# Fitting a minibinder to an actinomycete protein

The surface covered by the binder was a patchwork of strands, helices and loops, mixing aromatic and small hydrophobic side chains with several positive charges. It belonged to a pyridoxamine 5'-phosphate oxidase N-terminal domain-containing protein from Actinomycetes.

Target sequence: MTAEAAFVPIRAALAEAADYWVCTVRADGRPHTVPVWGVWWRDSLVFSTVGGSVKARNLRGNARASVHLSSAQEVVILDGTAAEVTDEAELAEIGALFDAKYAGGAAGSYDLVTARQHGMAICAVRAEVVRQWTSDDMFRSRRFSFAADGSLSLAEAGLPAVAEQVA

Starting binder, 67 residues: MEILEFFEKKEKNFTFYKIRFLFDDDDDDGSSSTATLYIFIFRNKGKIIIFIFLQTPDDDYQYQRRL

The two are predicted to dock like this:
């Protein structure tokens, strides 16, 4: 199975999740974690916040972020780099994804261009690594790495070989 | 609580509120802290989506709901 084929169900889980936990780093190194709504767009987890928020300020000082889904039993964790989306065509694409996901498909409900004029910031965390496992199948832990050209590689992990030899 | 700023913008499918205020900080001797409440309301064809953000110097509180 190719890395791309293995990632299909994980991409679906990232796209379909109602909520995401976003982890950022403060200027003094302390972590910050809050839940957000979001959409999957161009290999990125995109969420909205207020531009003056702690998470937005953290990302401007250190663009590294971690985003994870809610379950500790069906785990999906994305590590990546954040950037603000400012292009109006890109904001329209993202708004349509929010419409489909949270507004029952009502086109034009998420006017992100106007919302940005009033201080909303649209943050895209571009995936660099996605880790996935289930609590009842640690021998199938997966690590997907995104190359700069968008191609995926997959490393599967289980119990360390040393631990298996001792058992 | 003392309101320092109140801003309202109403458009056909969009309403925005920004309320900046002082609140008493019991951990601070003789000074007040500033917080800002942001409310974004999107309306289209009977759908209403509300974003509420409460921002303090050290914390984010964010809530989103479809009505």
């Amino acid at each position: 199975m190719t890395a791309e084929a293995a990632f299909v169900p994980i991409r679906a889980a990232l796209a379909e999740a109602a909520d995401y936990w976003v982890c950022t780093v403060r200027a003094d190194g302390r972590p910050h974690t809050v839940p957000v709504w979001g959409v999957w767009w161009r290999d990125s987890l995109v969420f909205s916040t207020v531009g003056g928020s702690v998470k937005a300020r953290n990302l401007r000082g250190n663009a590294r972020a971690s985003v994870h889904l809610s379950s500790a039993q069906e785990v999906v964790i994305l590590d990546g780099t954040a950037a603000e989306v400012t292009d109006e065509a890109e904001l329209a694409e993202i708004g349509a994804l929010f419409d489909a996901k949270y507004a029952g498909g009502a086109a034009g409900s998420y006017d992100l261009v106007t919302a940005r004029q009033h201080g909303m910031a649209i943050c895209a965390v571009r995936a660099e690594v996605v880790r996935q496992w289930t609590s009842d199948d640690m021998f199938r832990s997966r690590r997907f790495s995104f190359a700069a050209d968008g191609s995926l590689s997959l490393a599967e992990a289980g119990l360390p070989a040393v631990a298996e030899q001792v058992a | 609580m003392e309101i320092l700023e109140f801003f309202e913008k109403k458009e056909k499918n969009f309403t925005f509120y920004k309320i900046r205020f002082l609140f008493d900080d019991d951990d601070d001797d003789g000074s007040s802290s500033t917080a800002t409440l942001y409310i974004f309301i999107f309306r289209n064809k009977g759908k209403i989506i509300i974003f509420i953000f409460l921002q303090t110097p050290d914390d984010d509180y964010q809530y989103q709901r479809r009505l």

Every structure and every effect on binding described here was predicted by computer, and none was measured. The starting binder could not be placed reliably on the target. Residues belong to the binder unless marked as the target's.

## 1. F40W, F53L, Q62N, R66F

The first candidate combined F40W, F53L, Q62N and R66F across strands 3 to 5, and was predicted to bind more weakly than the start. Neither design had a dependable pose, so contacts could not say why.

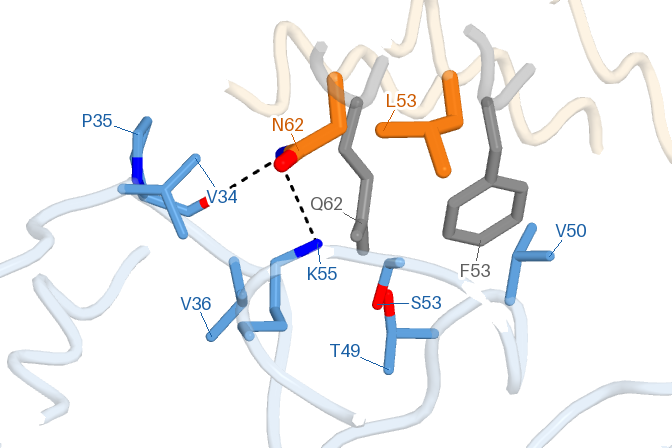
Q62N and F53L near target V36, V50 and K55, with old side chains gray, new ones orange and target residues blue. In every panel, a dashed line is a polar contact in that particular model; the text goes by what most predictions agree on, which may be fewer bonds.

## 2. F42R, F51V, D60S, Q64I

On the same strands, F42R, F51V, D60S and Q64I left predicted binding about the same. Placement remained uncertain, and the start was retained.

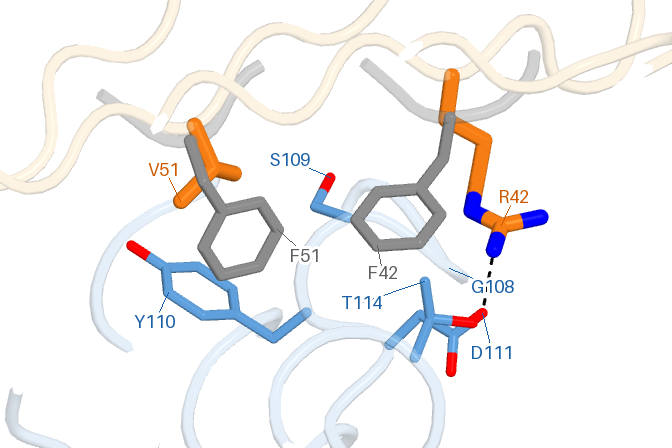
F42R and F51V near target S109, Y110 and D111, with the old binder laid onto the new pose.

## 3. Y38W, F40S, R65F

With Y38W and F40S in strand 3 and R65F in strand 5, the binder was predicted to bind more weakly. Again there were no trustworthy contacts to interpret.

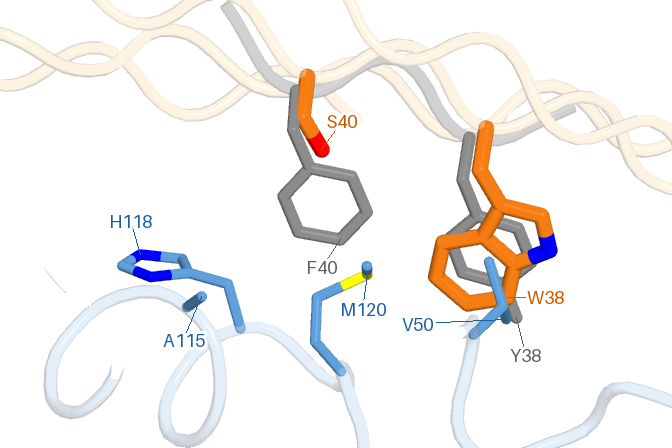
F40S and Y38W near target V50, H118 and M120.

## 4. F14L, Y38D

Pairing F14L in strand 2 with Y38D in strand 3 gave a candidate predicted to bind far more tightly. A credible pose emerged, with L14 against target G108 and D38 against target V50. Smaller side chains may have let the sheet settle, though neither change was tested alone. This became the best design so far.

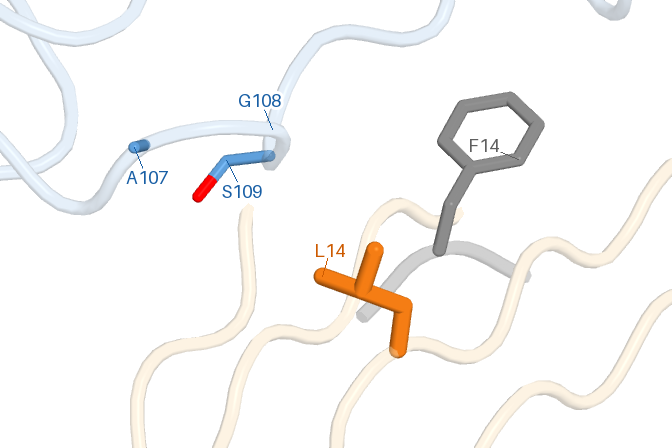
F14L beside target A107, G108 and S109, with the old binder laid onto the new pose.

## 5. L14M, F16Y, Q64S

L14M, F16Y and Q64S made predicted binding far weaker than in the best design so far. L14 had touched target G108, F16 target T114, A115 and H118, and Q64 target W37; now the pose was uncertain. Tyrosine's hydroxyl may have fitted poorly against that target helix, but any of the changes could have contributed.

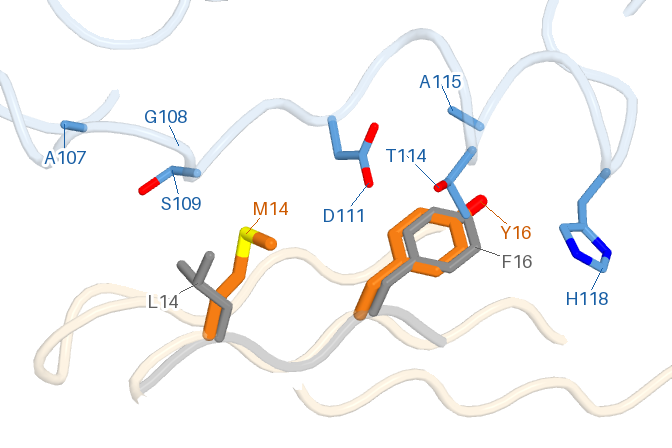
F16Y and L14M near target G108, T114, A115 and H118.

## 6. E11D, I49L, P57D

The candidate carrying E11D, I49L and P57D was predicted to bind about as tightly, and was not kept. In strand 4, position 49 exchanged target Y110 for target W37, Y102 and A103, while Q55 lost target V50. Position 11 had no lasting contact. Loop position 57 kept its hydrogen bond to target R57, understandably for a bond made through the backbone.

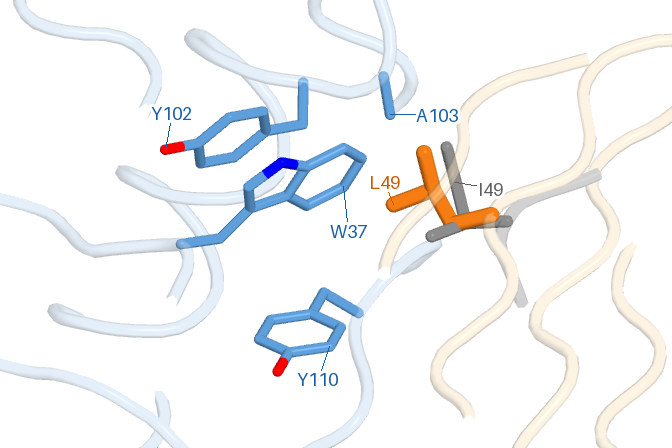
I49L among target W37, Y102, A103 and Y110.

## 7. L14K, D38Y, Q55R, Q62E

After L14K, D38Y, Q55R and Q62E, the binder was predicted to bind far more weakly. It could no longer be placed reliably. Previously, L14 had met target G108, D38 and Q55 target V50, and Q62 had hydrogen-bonded to target K55 and the target's S48 backbone. Restored bulk at 38 or the new charges could have been responsible.

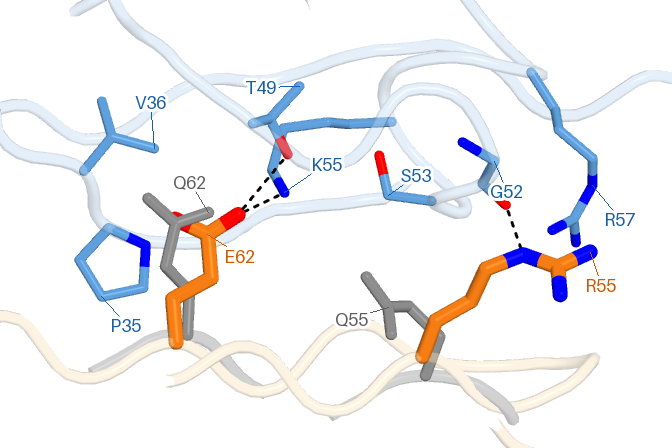
Q62E and Q55R near target S53, K55 and R57.

## 8. F51Q, P57K, Q64N

F51Q, P57K and Q64N tightened predicted binding and were carried forward. In strand 4, F51 had rested against target W37 and Y110; glutamine kept the tryptophan contact and hydrogen-bonded to target S48 and Y110. An amide plausibly suited those hydroxyl-bearing neighbours, although its effect was not isolated.

K57 and N64 preserved their predecessors' contacts. Elsewhere, I49 and R66 reached target W37, and R66 bonded to the backbone of target K101, while F42, F53 and Q62 each gave up a contact.

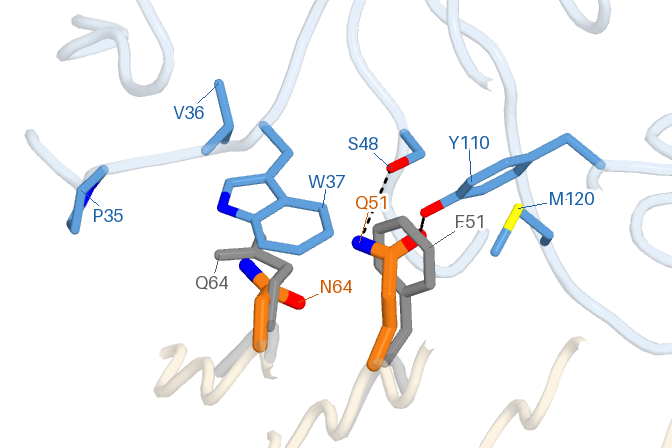
F51Q and Q64N near target W37, S48 and Y110.

## 9. R43K, K45P

Adding R43K in strand 3 and K45P in the following loop produced a binder predicted to bind more tightly, and both stayed. Neither position held the target, before or after. However, N44 moved its hydrogen bond from the backbone of target A107 to that of target A103, and K47 gained target A103 and G104. Proline may have shaped the turn to position these neighbours.

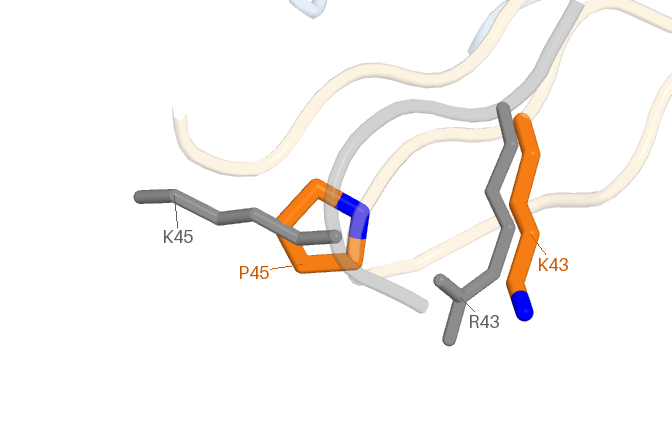
R43K and K45P, with no target residue close enough to draw.

## 10. I3L, S32P

I3L in strand 1 and S32P in strand 3 weakened predicted binding. Neither position engaged the target, yet strand 1 changed partners. E5 and F7 left target H118, and K9 lost its salt bridge to target D111. Instead, K9 met target H118, and E11 met target T114 and H118. This was perhaps a poorer alignment.

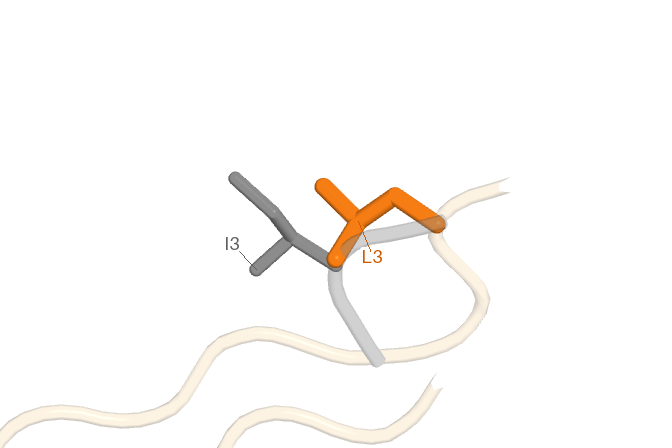
I3L, with the old binder laid onto the new pose and no target residue near enough to draw.

## 11. R20K, Q55L

The candidate with R20K in strand 2 and Q55L in strand 4 was predicted to bind far more weakly. Local contacts did not explain it: position 20 had no steady partner, and leucine touched target V50 and S53 as glutamine had. Strand 1 did rearrange as in candidate 10.

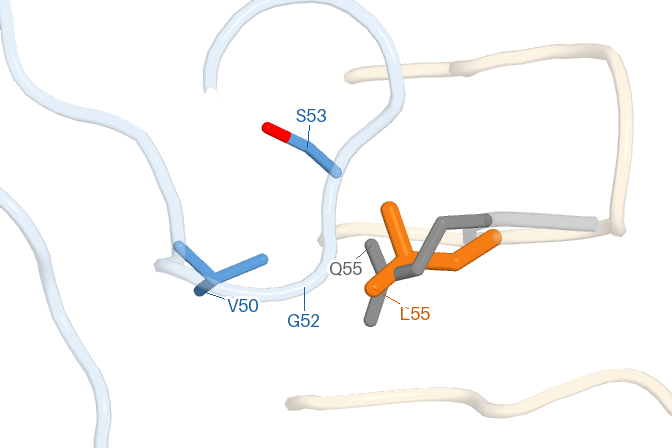
Q55L beside target V50, G52 and S53.

## 12. K18Y, F42M, K47F, D60W

With K18Y, F42M, K47F and D60W, predicted binding became far weaker, and the pose doubtful. K18 had held target H118, F42 target S109, Y110, A115 and M120, and K47 target A103 and G104. In strand 5, D60 had formed a salt bridge with target K55 and hydrogen bonds to the backbone of target V54 and K55. Tryptophan cannot reproduce that carboxylate chemistry, making D60W one plausible cause.

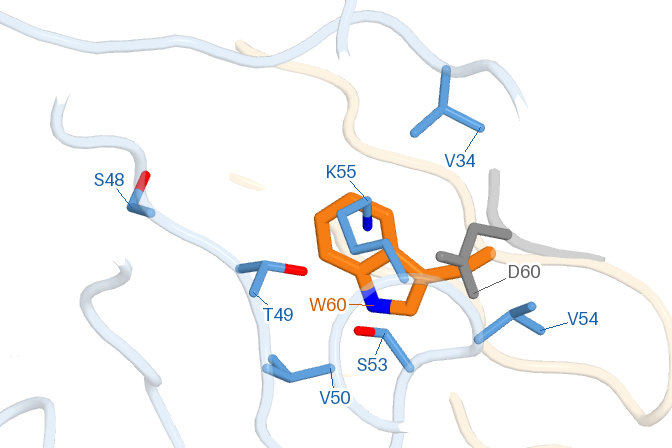
D60W near target S53, V54 and K55, with the variant laid onto the earlier design's pose.

## 13. I3L, S31K, G46K

Combining I3L, S31K in strand 3 and the loop change G46K gave a binder predicted to bind more weakly. None of these positions made stable target contact, but strand 1 again traded partners and lost its salt bridge to target D111.

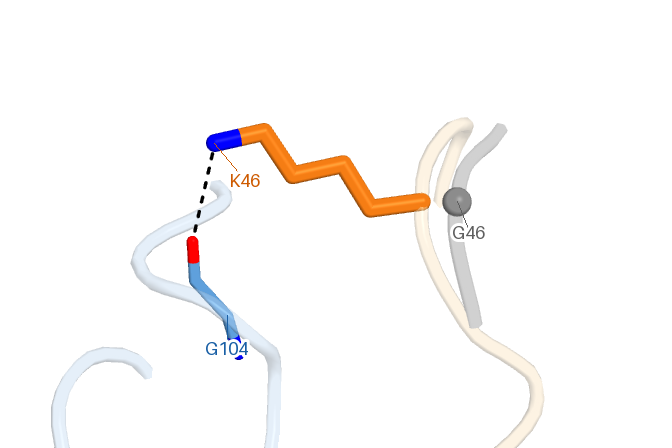
G46K near target G104.

## 14. D26I, S31K, Q55L

The candidate bearing D26I in strand 2, S31K and Q55L was predicted to bind more tightly, replacing candidate 9 as the best design so far. Contacts offered little explanation: positions 26 and 31 lacked steady partners, L55 retained target V50 and S53, and F53 lost target S48. Q55L had also appeared in candidate 11, so the accompanying changes apparently mattered.

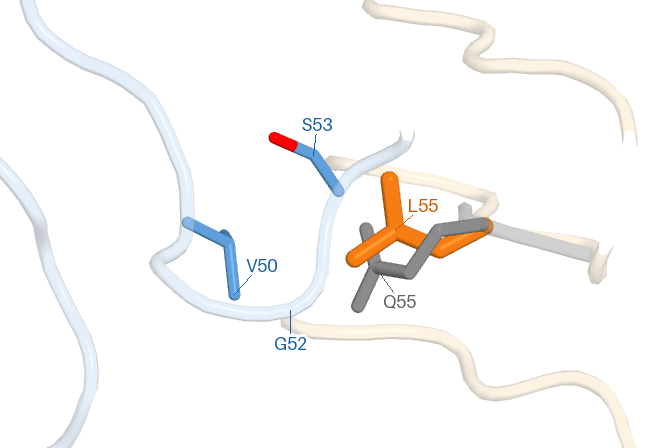
Q55L with target V50, G52 and S53.

## 15. I3L, R20K, L22E, G46K

I3L, R20K, L22E and G46K led to tighter predicted binding, and all were kept. K46 only grazed target G104, and the others, in strands 1 and 2, made no lasting contact, leaving the gain unexplained. Only L22E was previously untried, but the background had changed too, so it could not take the credit.

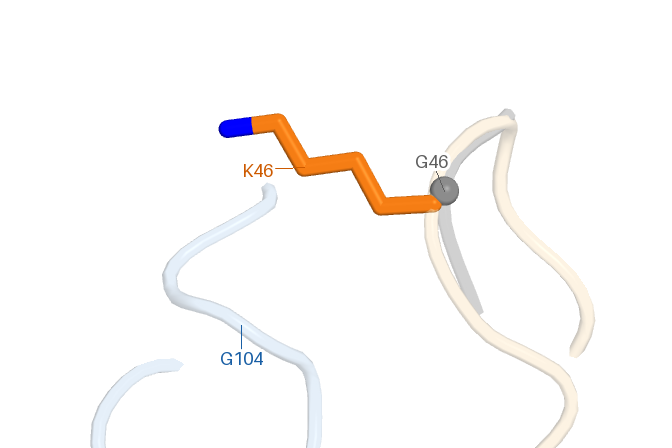
G46K beside target G104.

## 16. K18R, N64D, R65E

With K18R in strand 2 and N64D and R65E in strand 5, the binder was predicted to bind far more weakly. K18 had lain against target H118 and hydrogen-bonded to its backbone; arginine merely brushed it. Positions 64 and 65 kept their contacts with target W37, the latter only faintly, while strand 1 rearranged as before. A loosened hold on target H118 or the added negative charge may have contributed.

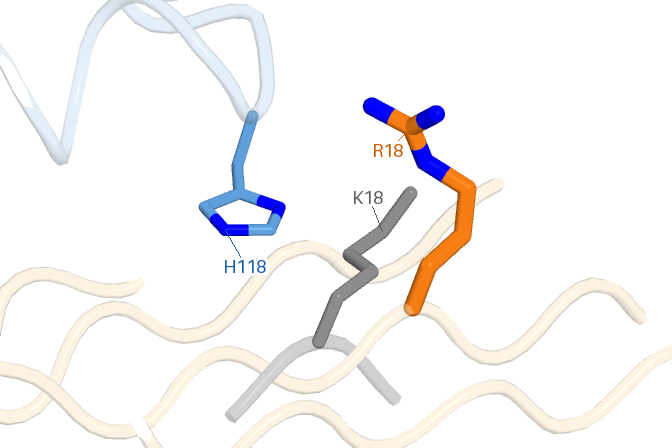
K18R near target H118, with the old binder laid onto the new pose.

## What this target wants from a binder

Candidate 15 was the best overall, predicted to bind far more tightly than the start.

Final sequence: MELLEFFEKKEKNLTFYKIKFEFDDIDDDGKSSTATLDIFIFKNPKKIIIQIFLLTKDDDYQYNRRL

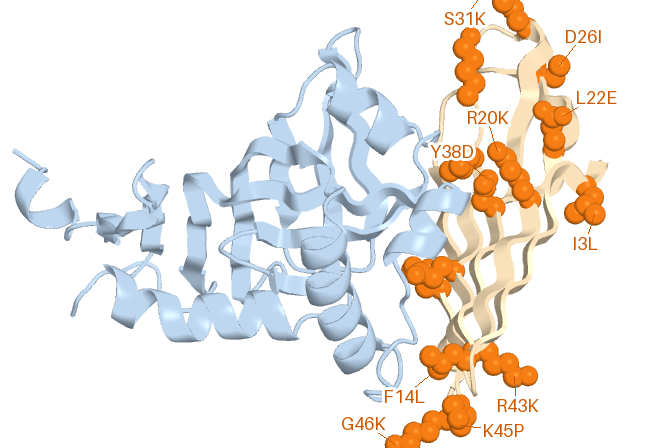
The final complex, with the target pale blue, the binder pale orange and side chains differing from the start as orange spheres.

The predictions favored aromatic side chains at F7, F16, F40, F42 and F53, covering the region of target V50, Y110, H118 and M120, alongside the smaller L14 and D38. Around target W37 they favored a mixture: hydrophobic I49, the amides Q51 and N64, and the long side chain of R66.

Polar contacts completed the modelled interface: acidic D60 at target K55, basic K9 at target D111, E5 and K18 at target H118, and N44 at the target's A103 backbone, beside a proline-containing turn.

The predictions argued against combinations that restored bulk at 38, replaced F16 or K18, put tryptophan at 60, or pulled E5 and F7 off target H118. Because changes always came in groups, these preferences remained inferences about individual positions.